Interviewer: A phenylalanine sits among leucines on a helical face of our target, a PIN domain protein from the TACK group, with acidic side chains nearby.

The target's sequence is: MEKGRLEVLLVDTNIFLELFLGQRKADDCERFLEKVSRGGIEAVVTKFTIHSCEAALNNPELILTFLRNLQNSLGLNIYESSLEDEMATSMLMDKIKLDFDDALQYYAAKMLGAEAIVSYDKHFDKVDVARKEPAEFI

The starting minibinder, 67 residues long, is: MTERERVRIALEVAEEEERAAGGDGEGFFVLRIALRALREAAEEDSISAAEFVERVRELARRYRRRR

This is the structural model for those sequences.
């Protein structure tokens, strides 16, 4: 089976943090992530996002629950950058005018041919990958 | 109750409520309910285990109705 570059979405860290903190858009984030979990949406998260979420939860049982959710999500894949990928990311930063964390998400999106980055961070509006919000997919 | 005990209860009860509603007892809904219950209980150092269990159940049912 050929993995198309259609419909693959990179999910940014703030989508999970919105849910964890019960922020204004948490309902949208939960519904979006449920679609990913059931296989209705094909998504990728970076290992950077996973580690950021682990740090935010900072409790063994909560972390294990989060990781099992990711492991059991039918539509979810994990992108792990190599040192070479991070060197390439660093070299992009001045051109794309993103900090390293955002640049790494952008780099992953480009390498995977992602249709969009799902994020509330408007800094992505200035790069050549679309930024979309969970509400557009629920 | 200790924080660790609250977390364990919140997750277990949220999982039970999701299963009772026909789910598999996992997913981001469970984590969301547990985290909400923990935030509310953080202002109550004397909440009993029985009270906290009912708090988690009520939250799970309320959130399910909103879906």
């Amino acid at each position: 089976m050929e993995k198309g570059r259609l419909e693959v979405l990179l999910v940014d860290t703030n989508i999970f943090l919105e849910l964890f903190l019960g922020q204004r858009k948490a309902d949208d984030c939960e519904r979006f992530l449920e679609k990913v979990s059931r296989g209705g949406i094909e998504a990728v998260v970076t290992k950077f996002t996973i580690h950021s979420c682990e740090a935010a939860l900072n409790n063994p049982e909560l972390i294990l629950t989060f990781l099992r959710n990711l492991q059991n999500s039918l539509g979810l894949n994990i992108y792990e950058s190599s040192l070479e990928d991070e060197m390439a990311t660093s070299m992009l930063m001045d051109k794309i005018k993103l900090d390293f964390d955002d640049a790494l998400q952008y780099y992953a999106a480009k390498m995977l041919g992602a249709e969009a980055i799902v994020s509330y961070d408007k800094h992505f509006d200035k790069v050549d990958v679309a930024r979309k919000e969970p509400a557009e997919f629920i | 109750m200790t924080e660790r005990e609250r977390v364990r209860i919140a997750l277990e009860v949220a999982e039970e409520e999701e299963r009772a509603a026909g789910g598999d007892g996992e997913g981001f809904f469970v984590l969301r309910i547990a985290l909400r219950a923990l935030r509310e209980a953080a202002e109550e150092d004397s909440i009993s285990a029985a009270e906290f269990v009912e708090r988690v159940r009520e939250l799970a049912r309320r959130y399910r109705r909103r879906r």

How does the binder meet that phenylalanine?

Designer: That is the target's Phe20, and the binder's second helix rests Leu31 and Leu35 against it. Every structure here is modeled, and every effect on binding is a prediction rather than a measurement.

Interviewer: The starting design is the current lead. What do V7I and L11E do? In the binder's first helix, Val7 touches target Asn59 and Leu62, while Leu11 lies against Glu61, Leu62 and Thr65.

Designer: They make a far poorer predicted binder. The model cannot place it reliably, so there are no new contacts to read. Possibly glutamate is unwelcome between a leucine and another acid.

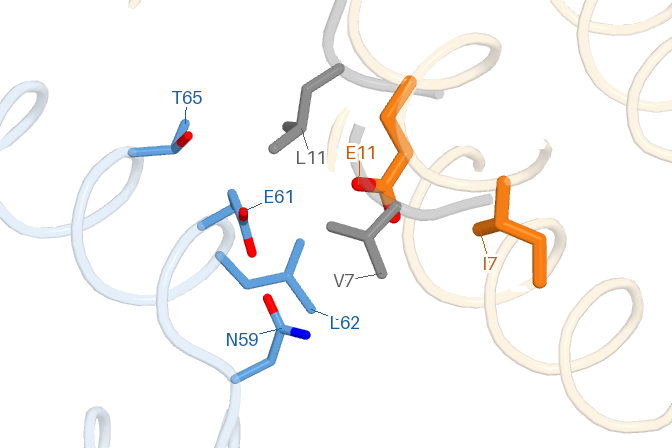
V7I and L11E laid onto the earlier pose, with old side chains gray, new ones orange, and target Asn59, Glu61, Leu62 and Thr65 blue. Only one of the repeated predictions is pictured each time, with dashes for its possible hydrogen bonds; the text follows the consensus of the predictions, so the two can differ.

Interviewer: In the second helix, Phe29 touches target Glu30, and Leu31 meets Phe20, Thr65 and Phe66. What about F29H with L31A?

Designer: This is a much poorer predicted binder, again with no trustworthy placement. Alanine probably leaves a gap beside the target's aromatic rings, though the histidine may contribute.

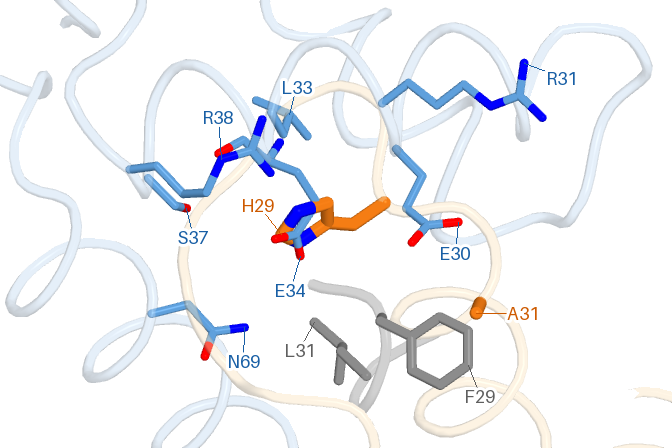
F29H and L31A laid onto the earlier pose, near target Glu30, Leu33, Glu34 and Asn69.

Interviewer: L11Y replaces the leucine over target Glu61, Leu62 and Thr65, and E26N replaces a loop glutamate that hydrogen-bonds to target Asn72. What follows?

Designer: A far poorer predicted binder. Tyr11 keeps only Thr65, and Asn26 touches Glu34 instead of Asn72. Binder Arg67 gains a salt bridge to Glu34, while Arg4 leaves target Pro60. The ring may fit badly where a branched chain sat.

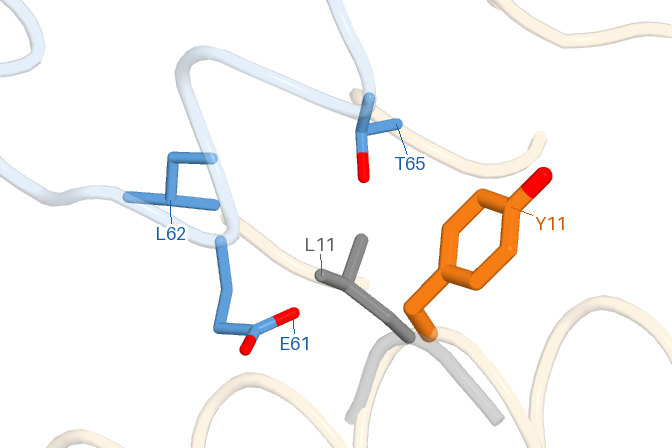
L11Y beside target Glu61, Leu62 and Thr65.

Interviewer: L31A and L35R change both leucines on target Phe20. Leu35 also reaches target Leu57 and Leu62. How does that design fare?

Designer: It is a much poorer predicted binder, and its position on the target is uncertain. Shrinking one side chain and charging the other likely spoils the cover over a nonpolar patch.

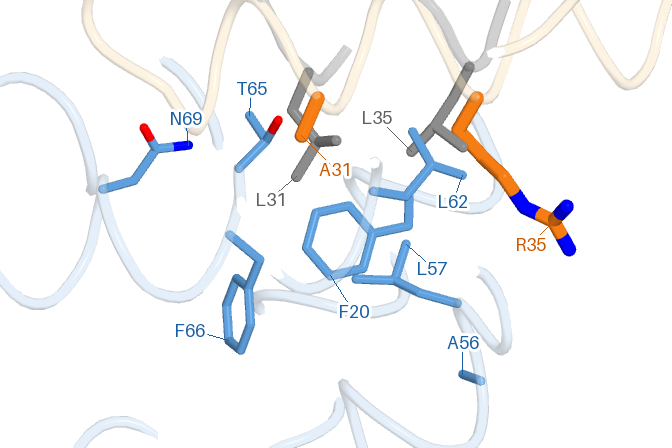
L31A and L35R near target Phe20, Leu57, Leu62 and Phe66.

Interviewer: Phe28, in the second helix, sits among target Phe16, Leu19, Leu33, Phe66 and Asn69. The terminal Arg67 pairs with target Glu30. What about F28W and R67Q?

Designer: That gives a better predicted binder, which becomes the current lead with both substitutions. Trp28 keeps the old partners, adds Glu34 and Leu70, and makes a backbone hydrogen bond with Glu34 and a hydrogen bond to Ser37. Gln67 has no steady partner. At target Glu30, binder Tyr63 gains a hydrogen bond as Phe29 loses contact. The larger ring, with its hydrogen-bond donor, plausibly fills the pocket better, although the substitutions are not separated.

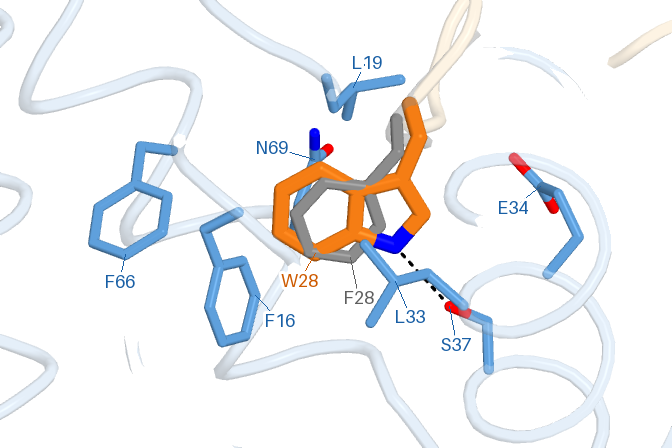
F28W among target Phe16, Leu19, Leu33, Glu34, Ser37, Phe66 and Asn69.

Interviewer: L31F changes the leucine on target Phe20, Thr65 and Phe66. R66D changes a third-helix arginine with no steady contact in the current lead. And the result?

Designer: The design is a far poorer predicted binder. Phe31 adds Leu57 and Leu62, and Asp66 touches Lys122, but the whole binder shifts. Despite some new contacts elsewhere, Trp28 loses its bond to Ser37 and Leu35 leaves Leu57. The ring may act as a wedge, gaining contacts at its neighbors' expense.

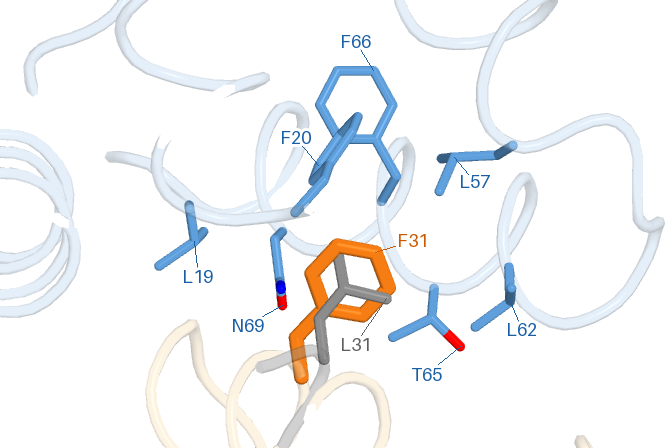
L31F among target Phe20, Leu57, Leu62, Thr65 and Phe66.

Interviewer: In the current lead, first-helix Arg4 touches target Pro60 and pairs with Glu61, while third-helix Tyr63 bonds to Glu30. What do R4K and Y63W bring?

Designer: About an equally good predicted binder, so the current lead stays. Lys4 has no lasting contact, and Trp63 lies against Asp27 and Glu30 without the hydrogen bond. The lost interactions seem dispensable or easily offset.

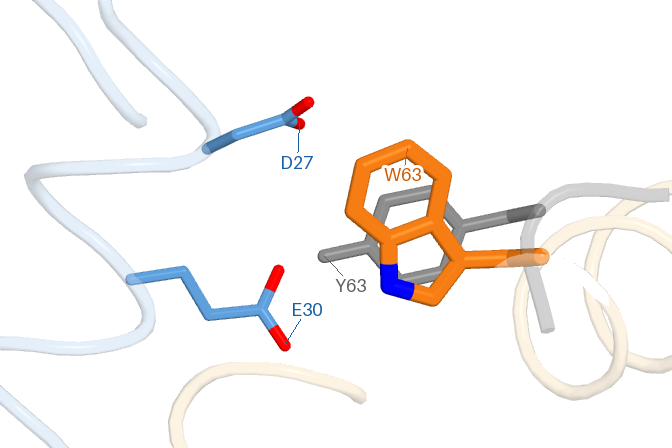
Y63W beside target Asp27 and Glu30.

Interviewer: Neither Ala14 nor Glu15, in the first helix, holds a steady target contact. What happens with A14V and E15R?

Designer: A better predicted binder emerges, and both substitutions pass into the current lead. Val14 still has no regular partner. Arg15 hydrogen-bonds to target Thr65, though it sits near the like-charged Arg68, and binder Glu26 loses its bond to Asn72. Arginine's reach may help, but these mixed contacts do not fully explain the gain.

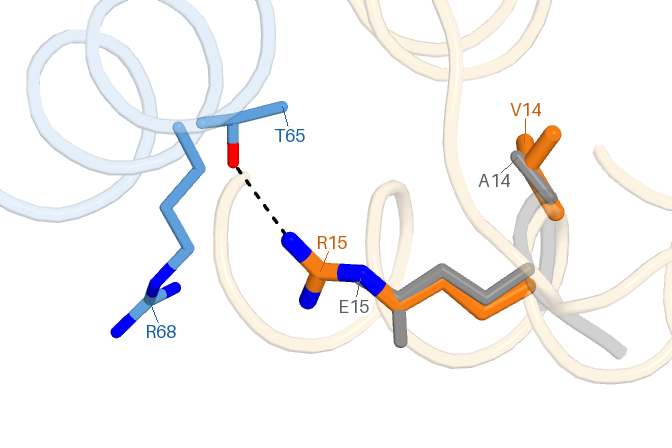
A14V and E15R near target Thr65 and Arg68.

Interviewer: Arg4 now touches only target Pro60, and Tyr63 has no steady partner. How about R4D and Y63R?

Designer: The design is neither a clearly better nor a poorer predicted binder, and is not kept. Asp4 hydrogen-bonds to Asn59, and Arg63 forms a salt bridge with Glu30. Such polar pairs may barely repay the cost of displacing water.

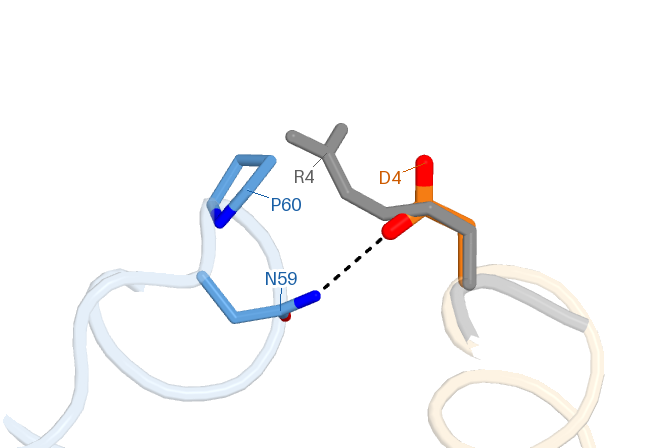
R4D beside target Asn59 and Pro60.

Interviewer: R15L replaces the arginine bonded to target Thr65. With it comes R32E in the second helix, where Arg32 rests on target Leu19, Ala26 and Asp27 and forms salt bridges with Asp27 and Glu30. What is predicted?

Designer: This is a much poorer predicted binder. Leu15 holds no steady contact. Glu32 touches Leu19 and Glu30 but puts negative charge beside both target acids, so attraction probably turns into repulsion.

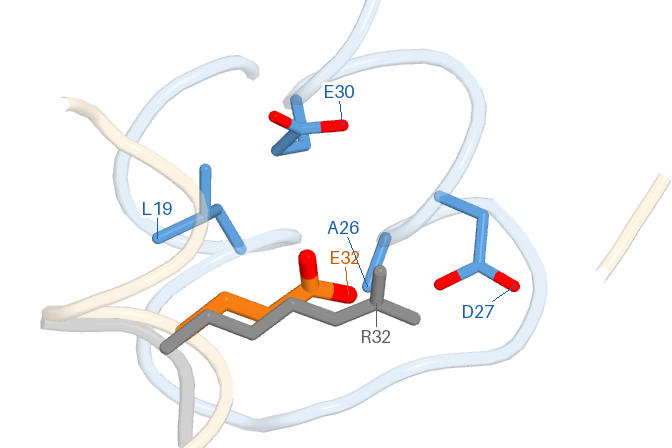
R32E near target Leu19, Ala26, Asp27 and Glu30.

Interviewer: Suppose that salt-bridging arginine takes R32H, while L11D replaces the leucine on target Glu61, Leu62 and Thr65?

Designer: Together they yield a far poorer predicted binder. Asp11 has only a hydrogen bond to Thr65. His32 keeps Leu19 and Ala26 and hydrogen-bonds to Glu30, but the salt bridges are gone. Histidine is shorter and mostly neutral, so lost charge pairing and lost nonpolar contact may both count.

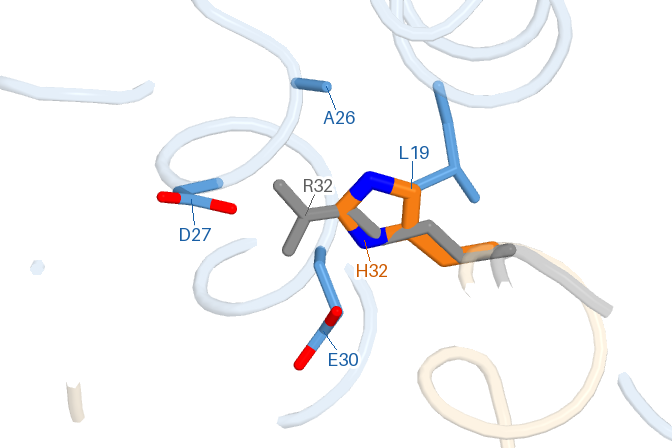
R32H near target Leu19, Ala26, Asp27 and Glu30.

Interviewer: Binder Phe29 now just grazes target Glu30 and Glu34, and Gln67 brushes Glu30. What do F29K and Q67E do?

Designer: They leave a comparable predicted binder, and the current lead stands. Lys29 hardly reaches Glu30, while Glu67 brings a like charge near it. A chain end may be mobile enough to tolerate that.

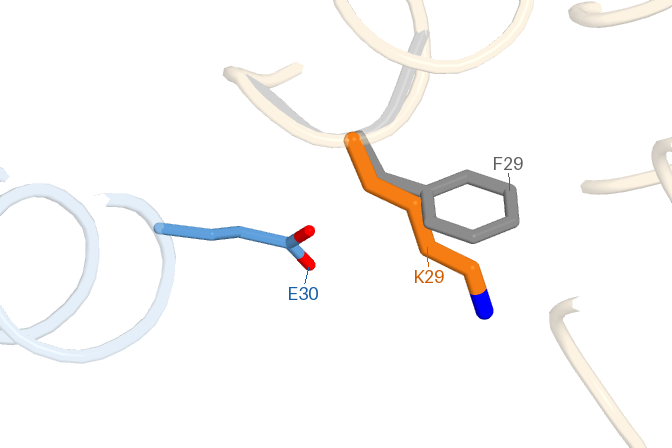
F29K beside target Glu30.

Interviewer: Take W28R with R32H. Trp28 fills the pocket by target Phe16, Leu33 and Phe66, and Arg32 pairs with Asp27 and Glu30. Where does that land?

Designer: It is a far poorer predicted binder. Arg28 touches only Leu33, and His32 touches Leu19 and Glu30 without salt bridges. Binder Gly27 loses its backbone bond with Asn69, and Leu38 leaves Leu62. A flexible, charged chain is probably a poor replacement for a broad ring in that pocket.

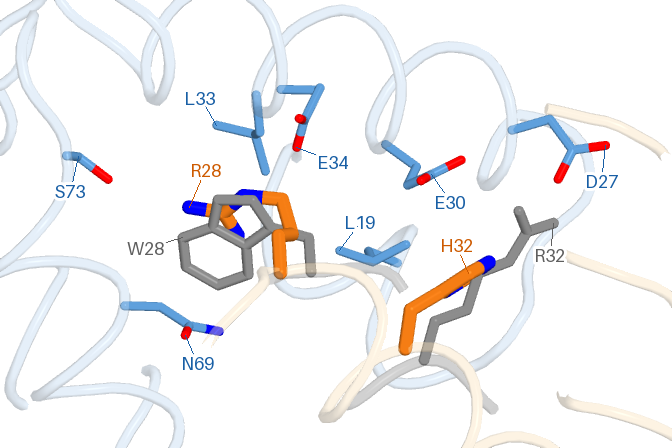
W28R and R32H near target Leu19, Asp27, Glu30, Leu33 and Glu34.

Interviewer: L31A and L35R come up again, now in the current lead, where those leucines still span target Phe20, Leu57, Leu62, Thr65 and Phe66. How do they fare here?

Designer: Once more the design is a much poorer predicted binder. Ala31 only skims Phe20, Thr65 and Asn69, and Arg35 retains Phe20 alone. The gains elsewhere apparently cannot make up for uncovering this patch.

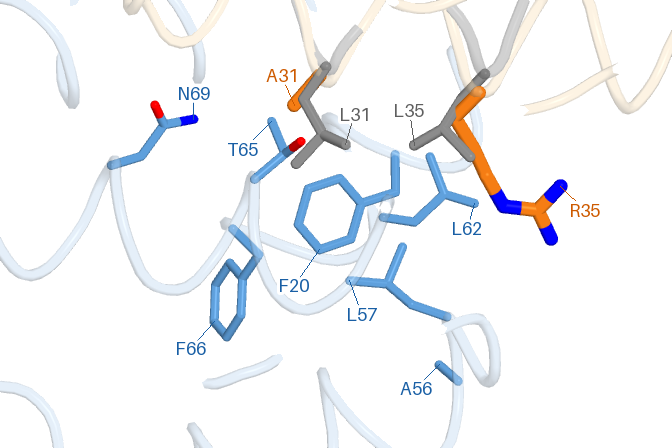
L31A and L35R among target Phe20, Leu57, Leu62, Thr65 and Phe66.

Interviewer: Back in the first helix, Val7 covers target Asn59 and Leu62, and Leu11 covers Glu61, Leu62 and Thr65. What of V7S and L11K?

Designer: They produce a far poorer predicted binder. Ser7 hydrogen-bonds to Asn59 and touches Glu61, and Lys11 forms a salt bridge with Glu61. Neither touches Leu62, however, and binder Arg15 loses its bond to Thr65. The new polar pairs seem worth less than the nonpolar contact they replace.

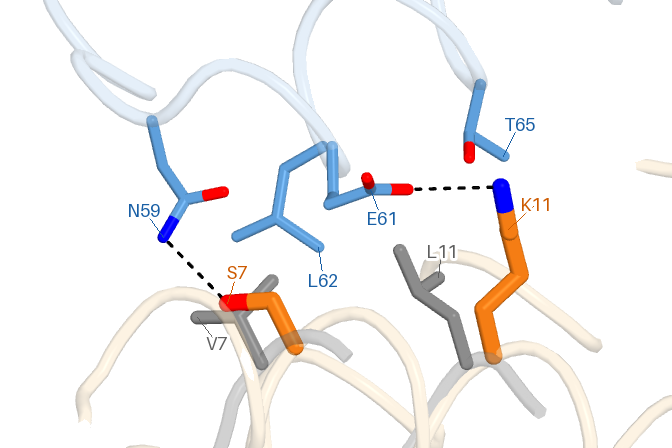
V7S and L11K beside target Asn59, Glu61, Leu62 and Thr65.

Interviewer: And L11E at that same leucine, paired with R4Y at the arginine on target Pro60?

Designer: That is a poorer predicted binder, though the drop is less severe. Tyr4 lies against Asn59 and Pro60, and binder Val7 gains Glu61. Glu11 touches and hydrogen-bonds to Thr65, but leaves Leu62 and sits near the negative Glu61. The added contacts may soften that mismatch.

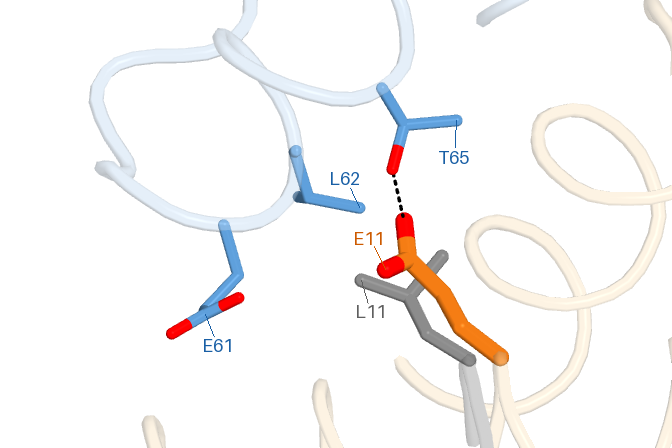
L11E beside target Glu61, Leu62 and Thr65.

Interviewer: W28N and R32H change the binder's pocket tryptophan and the arginine paired with target Asp27 and Glu30. What comes of them?

Designer: A much poorer predicted binder. Asn28 keeps only the backbone hydrogen bond with Glu34. His32 touches Leu19, Ala26 and Glu30 with no salt bridge, and binder Leu38 leaves Leu62. Asparagine is likely too small and polar for the pocket, though R32H may share the blame.

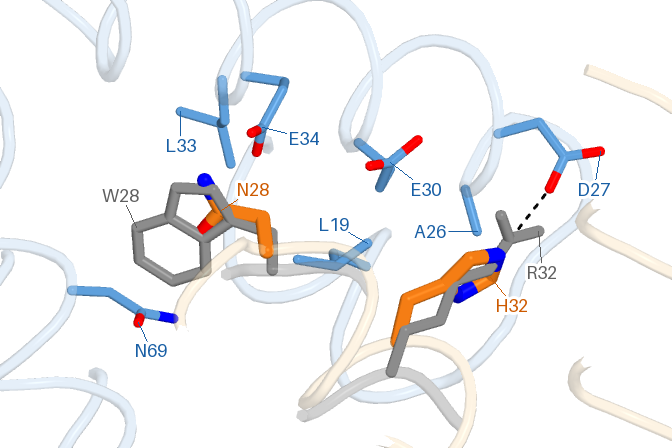
W28N and R32H near target Leu19, Asp27, Glu30, Leu33 and Glu34.

Interviewer: V14A restores the original alanine, and A49E changes the third helix. Neither old residue has a steady target contact. What is the outcome?

Designer: It is roughly as good a predicted binder, so the current lead remains. Neither new residue settles against the target. This suggests that E15R, more than A14V, supplies their joint gain, provided A49E masks nothing.

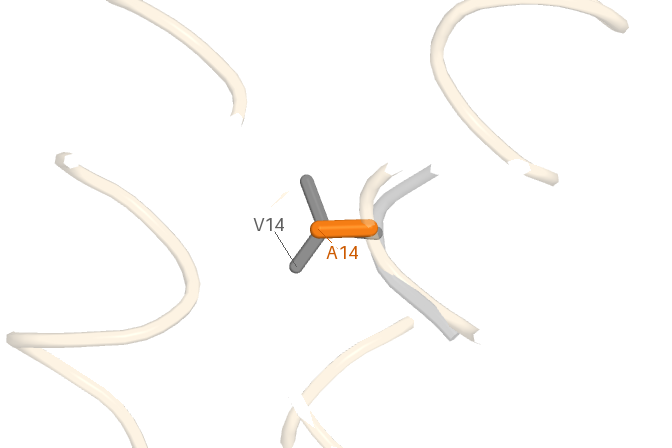
V14A, with no target residue close enough to be drawn.

Interviewer: Which design is best overall?

Designer: The one carrying A14V, E15R, F28W and R67Q. It is a better predicted binder than the start, with a confidently modeled interface.

Its sequence is: MTERERVRIALEVVREEERAAGGDGEGWFVLRIALRALREAAEEDSISAAEFVERVRELARRYRRRQ

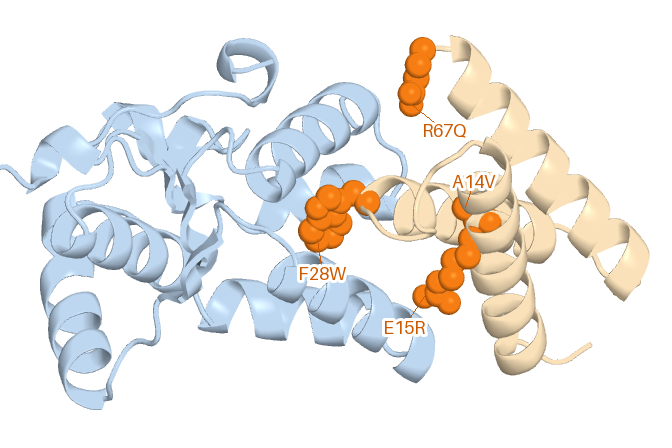
The whole final complex, with the target pale blue, the binder pale orange, and A14V, E15R, F28W and R67Q as orange spheres.

Interviewer: So what does this target want from a binder?

Designer: Substitutions come in pairs here, so each position's role is an inference. The predictions favor a second helix with tryptophan at 28, filling the pocket and bonding to target Ser37, leucines at 31 and 35 over Phe20, and arginine at 32 facing Asp27 and Glu30. On the first helix, they favor Val7 and Leu11 covering target Leu62, with Arg15 reaching Thr65. Binder positions 4, 14, 49, 63 and 67 look tolerant.

They disfavor charged or aromatic replacements at 11, arginine or asparagine at 28, a smaller or bulkier side chain at 31, losing the positive charge at 32, and adding one at 35. Above all, they favor keeping well-fitted nonpolar contacts over trading them for new hydrogen bonds or salt bridges.